# Side-chain swaps in an antibody against a TfoX domain protein

## The starting design

The starting design is an antibody Fv, a pair of heavy and light variable domains, set against a mostly helical surface of a TfoX C-terminal domain-containing protein from Gammaproteobacteria.

Target: MHPSQSELLQLKNLGLASVNILHSVGIRSRDDLHRVGPVEAFISIRSRGINASRVLLYALQGALLDVHWNDLDPDLKARLASEADRQLSASRAR

Starting design: VH: QVQLVESGGGVVQPGGSLRLSCAASGFTFDGYGMHWVRQVPGKGLEWVAIIRASGAYQYYADSVQGRFTISRDNSKKTLFLRMNSLRAEDTAVYYCAKESIRMFAFDYWGQGTLVTVSS VL: DIQMTQSPSTLSASVGDRVTITCRASQGIYKVLAWYQQKPGKAPKLLIYKASNLQSGVPSRFSGSGSGTEFTLTITSLQPEDFATYYCQQNVLYATFGQGTKVEIK

All structures and effects on binding here are computed estimates, untested by experiment. Numbering is sequential along each chain. Antibody residues are marked heavy or light; unmarked residues belong to the target.

In CDR-H2, heavy Arg52, Tyr57 and Tyr59 gather around target Glu40. In CDR-H3, heavy Ile101 and Phe104 rest on target His34, and heavy Arg102 forms a salt bridge with Asp31. Light Tyr30 covers a hydrophobic patch around Leu65, while light Leu93 lies against Arg79.

Each step makes one or more swaps in the template, the best design so far.

## Step 1: light Tyr30Phe

In the light Tyr30Phe variant, predicted binding is far weaker than in the template. The tyrosine lies against Leu65, Val67, Leu72 and Leu76 and hydrogen-bonds to the Asp73 backbone. Phenylalanine keeps the ring but lacks the hydroxyl. That loss may matter in this setting, but the variant cannot be placed reliably on the target, so the cause is uncertain. The template stays.

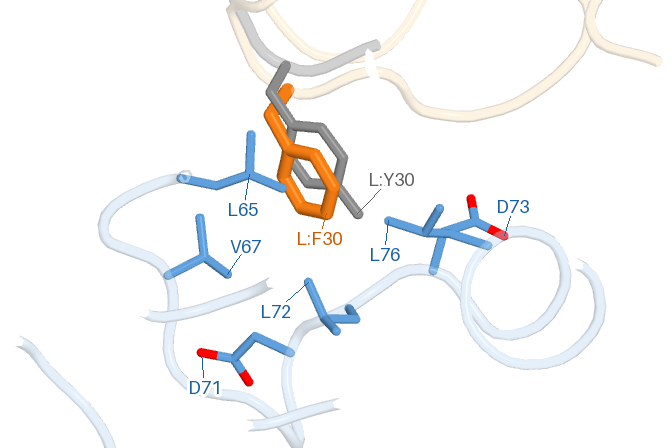
Light Tyr30Phe near target Leu65, Val67, Asp73 and Leu76, with the old side chain gray, the new one orange and target residues blue. Only one of the repeated predictions is pictured each time, with dashes for its possible hydrogen bonds; some don't hold up in repeat predictions, and the text doesn't count them.

## Step 2: light Val32Ala

Carrying light Val32Ala, the binder is expected to attach about as firmly as before. Both side chains only graze Leu65, so the valine probably contributes little. Heavy Phe104 loses contact with Leu64 at no evident cost. The swap is not kept.

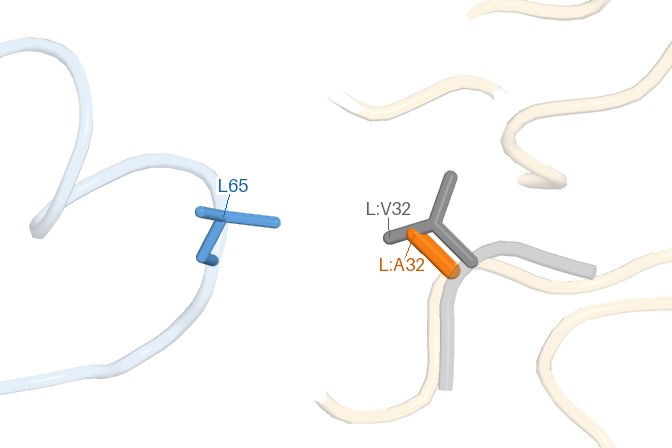
Light Val32Ala beside target Leu65.

## Step 3: heavy Arg52Tyr, Tyr57Leu, Tyr59Asp; light Leu93Met

When it comes to heavy Arg52Tyr, Tyr57Leu and Tyr59Asp with light Leu93Met, predicted binding gets far worse. In the template, heavy Arg52 makes a salt bridge to Glu40, heavy Tyr59 hydrogen-bonds to it and heavy Tyr57 rests against it, while light Leu93 meets Arg79.

The variant has no dependable modeled position. Removing a positive charge and adding a negative one near Glu40 and Glu83 is plausibly unfavorable, though no swap is isolated. All are dropped.

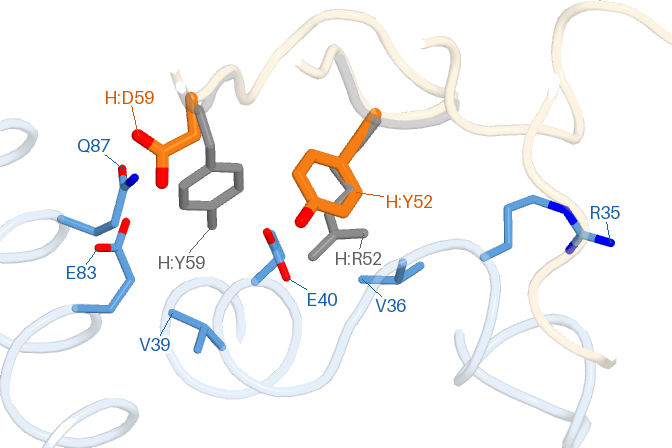
Heavy Tyr59Asp and Arg52Tyr, laid onto the template's pose, near target Glu40, Glu83 and Gln87.

## Step 4: heavy Gly31Tyr, Tyr57Arg; light Tyr30Phe

What heavy Gly31Tyr and Tyr57Arg produce with light Tyr30Phe is weaker predicted binding. Heavy Tyr31 leans on Arg35, where glycine made a backbone hydrogen bond. Heavy Arg57 still touches Glu40, reaches Gln87 and pairs with Glu83, but sits near the like charges of Arg86 and Arg94. Light Phe30 keeps the hydrophobic contacts without the bond to Asp73. Lost hydrogen bonds and repulsion may outweigh the gains, and the template stays.

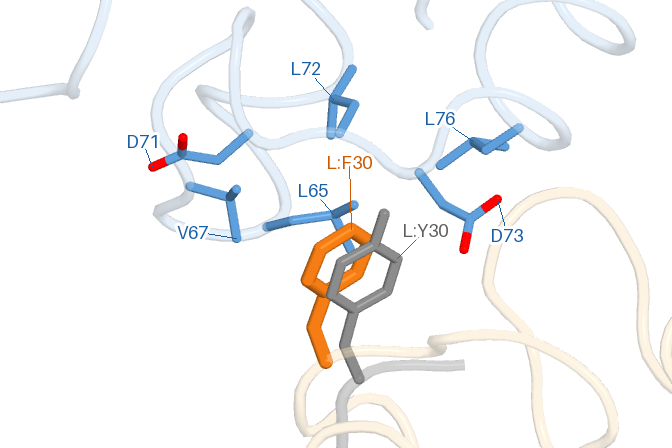
Light Tyr30Phe among target Leu65, Val67, Leu72, Asp73 and Leu76.

## Step 5: heavy Asp30Phe, Ile101Asp, Phe104His

In the variant with heavy Asp30Phe, Ile101Asp and Phe104His, the predicted hold on the target is far weaker. Heavy Asp30 only brushes Arg35 in the template, but the other two residues cover His34. No trustworthy arrangement emerges for the variant. Making that cover more polar, with an acid near target Asp31, is a possible cause. The swaps are discarded.

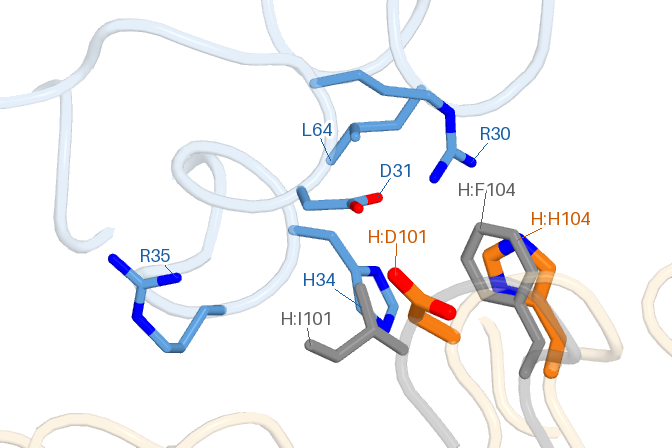
Heavy Ile101Asp and Phe104His near target Asp31, His34 and Leu64.

## Step 6: heavy Phe104Tyr

Carrying heavy Phe104Tyr, the binder is predicted to attach with roughly equal firmness. The ring stays on His34 and trades packing against Leu64 for hydrogen bonds to Arg30 and the Leu64 backbone. These bonds may only repay the cost of taking a hydroxyl out of water. The template keeps phenylalanine.

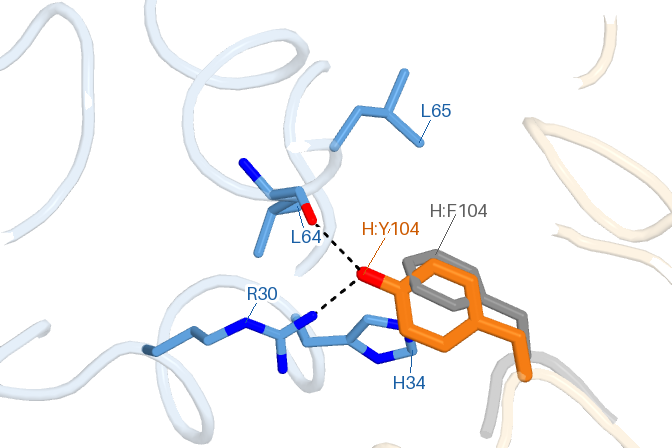
Heavy Phe104Tyr with target Arg30, His34, Leu64 and Leu65.

## Step 7: heavy Ile101Phe; light Leu93Phe

With heavy Ile101Phe and light Leu93Phe, predicted binding gets better. Heavy Phe101 lies against Asp31 as well as His34, though the backbone hydrogen bond to His34 is absent here. Light Phe93 extends beyond leucine's contact with Arg79 to Val39, Leu80 and Glu83, and light Asp1 gains a salt bridge to Arg79. The larger rings probably fill the interface more fully, but their contributions cannot be separated. Both enter the template.

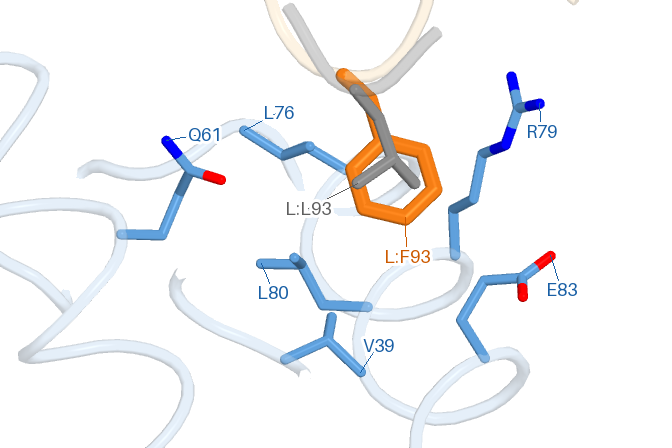
Light Leu93Phe among target Val39, Arg79, Leu80 and Glu83.

## Step 8: heavy Tyr57Met, Phe104Leu

Heavy Tyr57Met and Phe104Leu produce weaker modeled binding. Methionine keeps tyrosine's contacts with Glu40 and Gln87, but leucine hardly reaches the target, whereas phenylalanine sat on His34 and Leu65. Heavy Arg52 and Tyr59 also stop packing against target Glu40, and light Tyr94 loses its hydrogen bond to Glu83. Removing the rings seems to loosen both regions, and neither swap is kept.

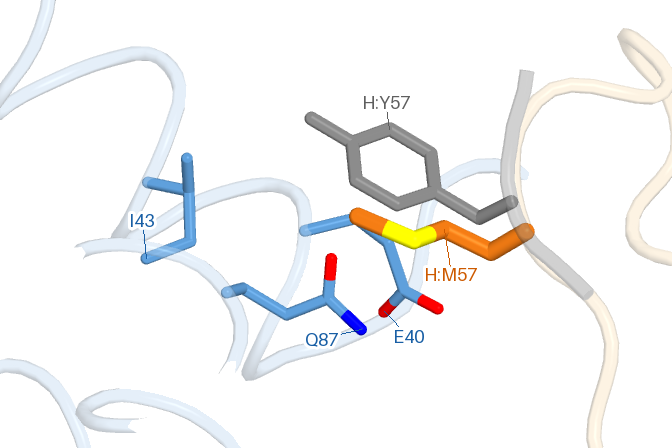
Heavy Tyr57Met beside target Glu40, Ile43 and Gln87.

## Step 9: heavy Tyr57Asn

In the heavy Tyr57Asn variant, the computed bond with the target is weaker. Asparagine hydrogen-bonds to Glu40 and Gln87 but gives up tyrosine's packing against Gln87. Farther off, light Asp1 loses its salt bridge and light Phe93 leaves Val39. In this template, the new hydrogen bonds apparently fail to offset those losses. Tyrosine stays.

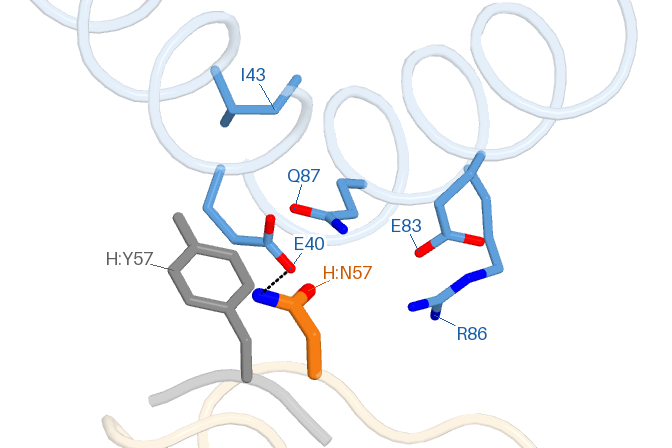
Heavy Tyr57Asn near target Glu40, Ile43 and Gln87.

## Step 10: heavy Arg52Lys

Carrying heavy Arg52Lys, the binder is expected to attach more firmly. Lysine keeps the positive charge and still lies against Glu40, although this model lacks the salt bridge that arginine made. The contacts do not explain the gain. Lysine joins the template.

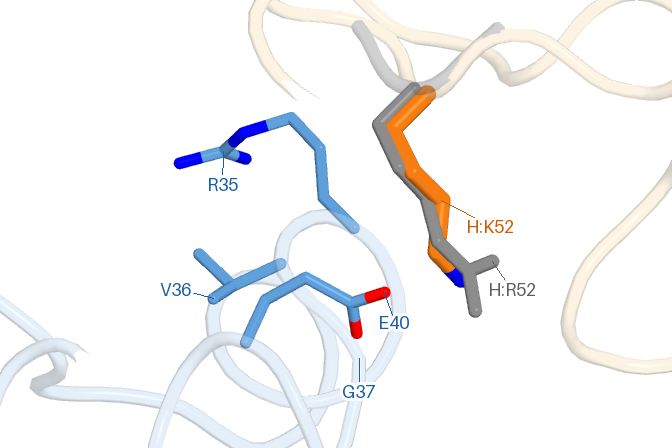
Heavy Arg52Lys beside target Val36, Gly37 and Glu40.

## Step 11: heavy Ala53Phe, Tyr57Phe; light Gln27Phe

When it comes to heavy Ala53Phe and Tyr57Phe with light Gln27Phe, predicted binding improves. Heavy Phe53 adds Val36 to alanine's contact with Arg35, and heavy Phe57 stays on Glu40 and Gln87 without a hydroxyl. Light Phe27 spreads from Asp73, glutamine's partner, onto Asp75, Leu76 and Arg79.

Even charged side chains have nonpolar stretches on which a ring can rest, so broader coverage may explain the joint gain. All three swaps are carried forward.

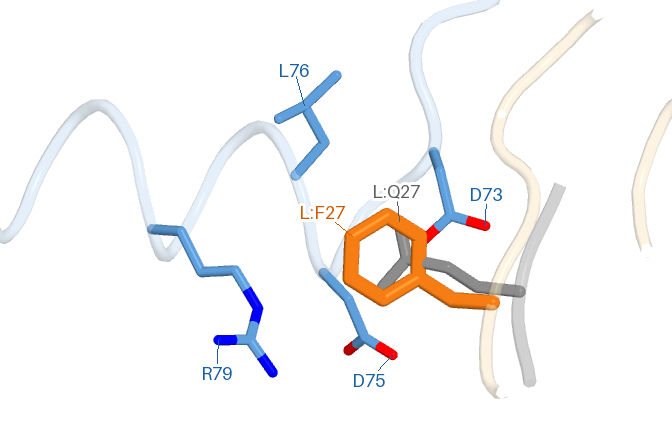
Light Gln27Phe with target Asp73, Asp75, Leu76 and Arg79.

## Step 12: heavy Phe57Met, Tyr59Phe

What heavy Phe57Met and Tyr59Phe produce is weaker predicted binding. Methionine retains the ring's contacts and adds Ile43. Heavy Phe59 touches Val39 and Glu83 but loses tyrosine's hydrogen bond and packing with Glu40. Heavy Lys52 also stops packing there, and light Tyr94 loses its bond to Glu83. A disturbed polar network is a plausible cause, though either swap could contribute. The template stays.

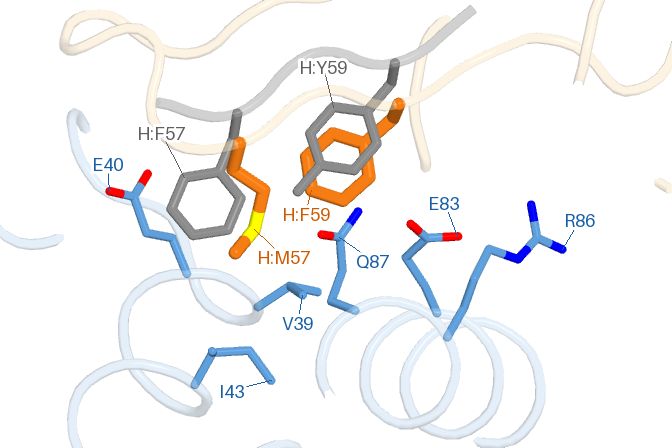
Heavy Tyr59Phe and Phe57Met near target Val39, Glu40, Ile43 and Glu83.

## Step 13: light Val92Pro

In the light Val92Pro variant, modeled binding is weaker than in the template. Valine spans Leu65 and Leu76, while proline reaches only Leu76, and neighboring light Phe93 loses its own contact with that residue. Proline restricts the backbone and may keep the loop from fitting this hydrophobic patch. Valine is retained.

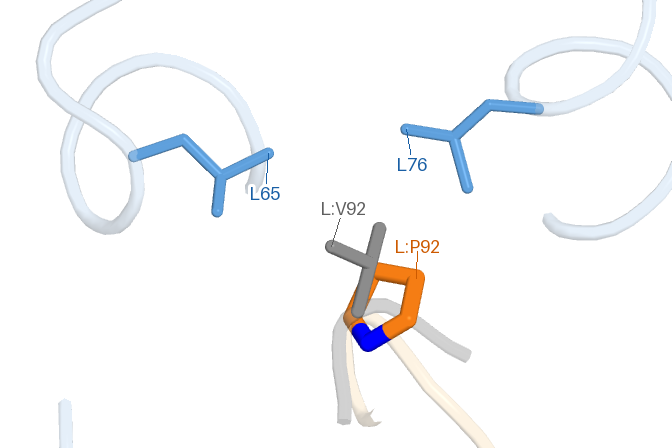
Light Val92Pro beside target Leu65 and Leu76.

## Step 14: heavy Phe53Gly, Phe101His; light Gly28Asn

Carrying heavy Phe53Gly and Phe101His with light Gly28Asn, the binder is predicted to attach less firmly. Heavy Gly53 has no side chain to cover Arg35 and Val36. Heavy His101 keeps His34 and Arg35 but loses Asp31, and heavy Gly31 loses its backbone bond to Arg35. Light Asn28 preserves a backbone bond to Asp73 and adds packing there. Reduced coverage around Arg35 may dominate, and the swaps are dropped.

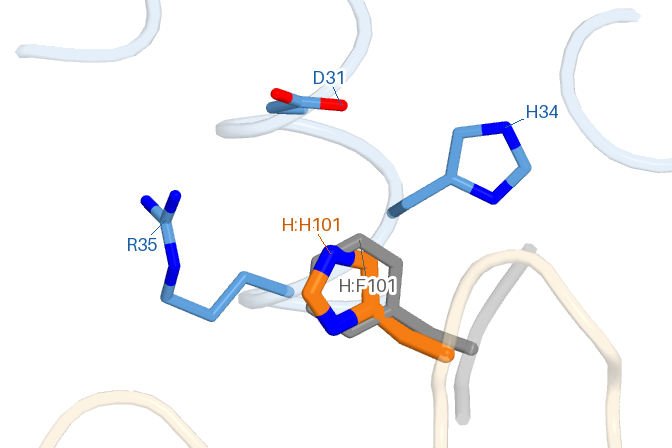
Heavy Phe101His with target Asp31, His34 and Arg35.

## Step 15: heavy Glu99Asp; light Tyr30Val, Val32Ala, Tyr94Leu

With heavy Glu99Asp and light Tyr30Val, Val32Ala and Tyr94Leu, predicted binding gets better. Neither acid at heavy 99 makes lasting contact with the target, and light 32 still only skims Leu65. Light Val30 keeps Leu65 and Val67 but gives up the bond to Asp73. Light Leu94 loses the bond to Glu83 and just brushes Arg79.

Elsewhere, heavy Tyr59 gains a hydrogen bond to Gln87, heavy Phe101 a backbone bond to His34, and light Asp1 a salt bridge to Arg79. The smaller side chains may let the interface settle differently, though no single swap can take the credit. Evidently the hydroxyl at light 30 is dispensable in this combination. This variant becomes the template.

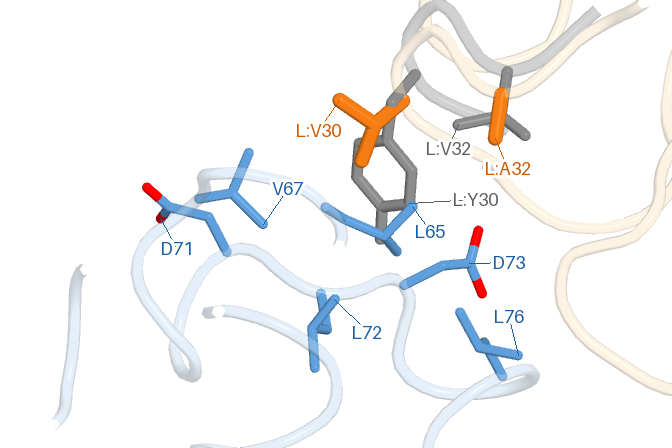
Light Tyr30Val and Val32Ala near target Leu65, Val67 and Asp73.

## Step 16: heavy Phe53Trp, Phe57Asn, Phe101His

Heavy Phe53Trp, Phe57Asn and Phe101His produce essentially unaltered predicted binding. Tryptophan keeps Arg35 but loses Val36, and asparagine keeps Glu40 but loses Ile43 and Gln87. Histidine stays on His34 and Arg35 without the Asp31 contact or the backbone bond. These thinner contacts do not explain the even result. The template is unchanged.

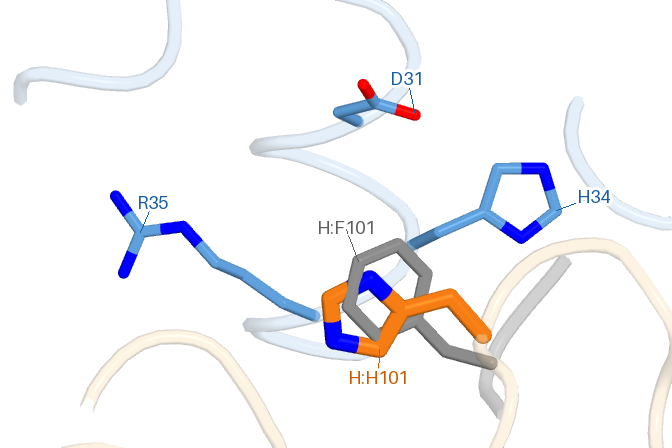
Heavy Phe101His beside target Asp31, His34 and Arg35.

## Step 17: heavy Lys52Arg, Phe53Ala, Phe57Tyr, Phe101Ile

In the variant with heavy Lys52Arg, Phe53Ala, Phe57Tyr and Phe101Ile, all returns to starting residues, predicted binding is weaker. Lysine and arginine both form a salt bridge with Glu40 here. However, alanine loses Val36, tyrosine loses Ile43, and isoleucine loses Arg35 and the backbone bond to His34. This suggests that the template's residues help as a group through wider packing. They are retained.

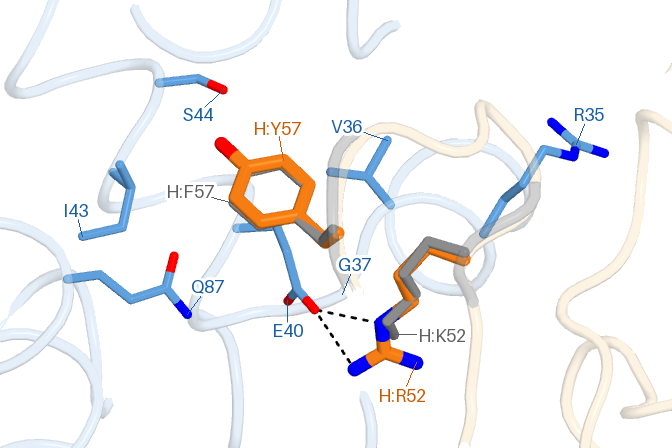
Heavy Lys52Arg and Phe57Tyr near target Glu40, Ile43 and Gln87.

## The final design

The best design is the template from step 15, predicted to bind far better than the start, with a confidently modeled interface. It carries heavy Arg52Lys, Ala53Phe, Tyr57Phe, Glu99Asp and Ile101Phe, and light Gln27Phe, Tyr30Val, Val32Ala, Leu93Phe and Tyr94Leu.

Final design: VH: QVQLVESGGGVVQPGGSLRLSCAASGFTFDGYGMHWVRQVPGKGLEWVAIIKFSGAFQYYADSVQGRFTISRDNSKKTLFLRMNSLRAEDTAVYYCAKDSFRMFAFDYWGQGTLVTVSS VL: DIQMTQSPSTLSASVGDRVTITCRASFGIVKALAWYQQKPGKAPKLLIYKASNLQSGVPSRFSGSGSGTEFTLTITSLQPEDFATYYCQQNVFLATFGQGTKVEIK

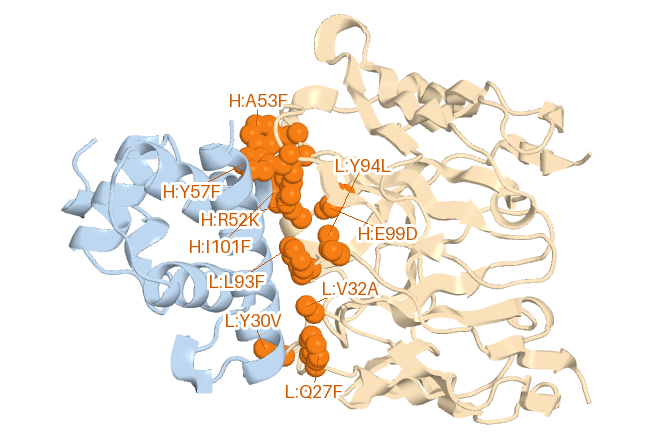
The final complex, with the target pale blue, the binder pale orange and side chains that differ from the start as orange spheres.

## What this target wants from a binder

The predictions favor broad aromatic packing on the target's helices: heavy 53 over Arg35 and Val36, heavy 101 and 104 around His34, and light 93 against Arg79, Leu80 and Glu83. Phenylalanine suits all of these, as well as heavy 57 and light 27, although most of that evidence comes from combined swaps. Heavy 104 also accepts tyrosine.

At the acidic sites, they favor positive charges and hydrogen-bond donors. Lysine at heavy 52 and tyrosine at heavy 59 serve Glu40, while heavy Arg102, never varied, pairs with Asp31. The hydrophobic patch of Leu65, Val67 and Leu76 suits valine at light 92 and, alongside its companion swaps, at light 30.

The predictions disfavor proline at light 92, phenylalanine at light 30, and combinations that put aspartate at heavy 59 or 101 or strip the ring from heavy 53 or 104. Extra hydrogen bonds alone do not reliably improve predicted binding, so each swap needs judging together with what its neighbors gain or lose.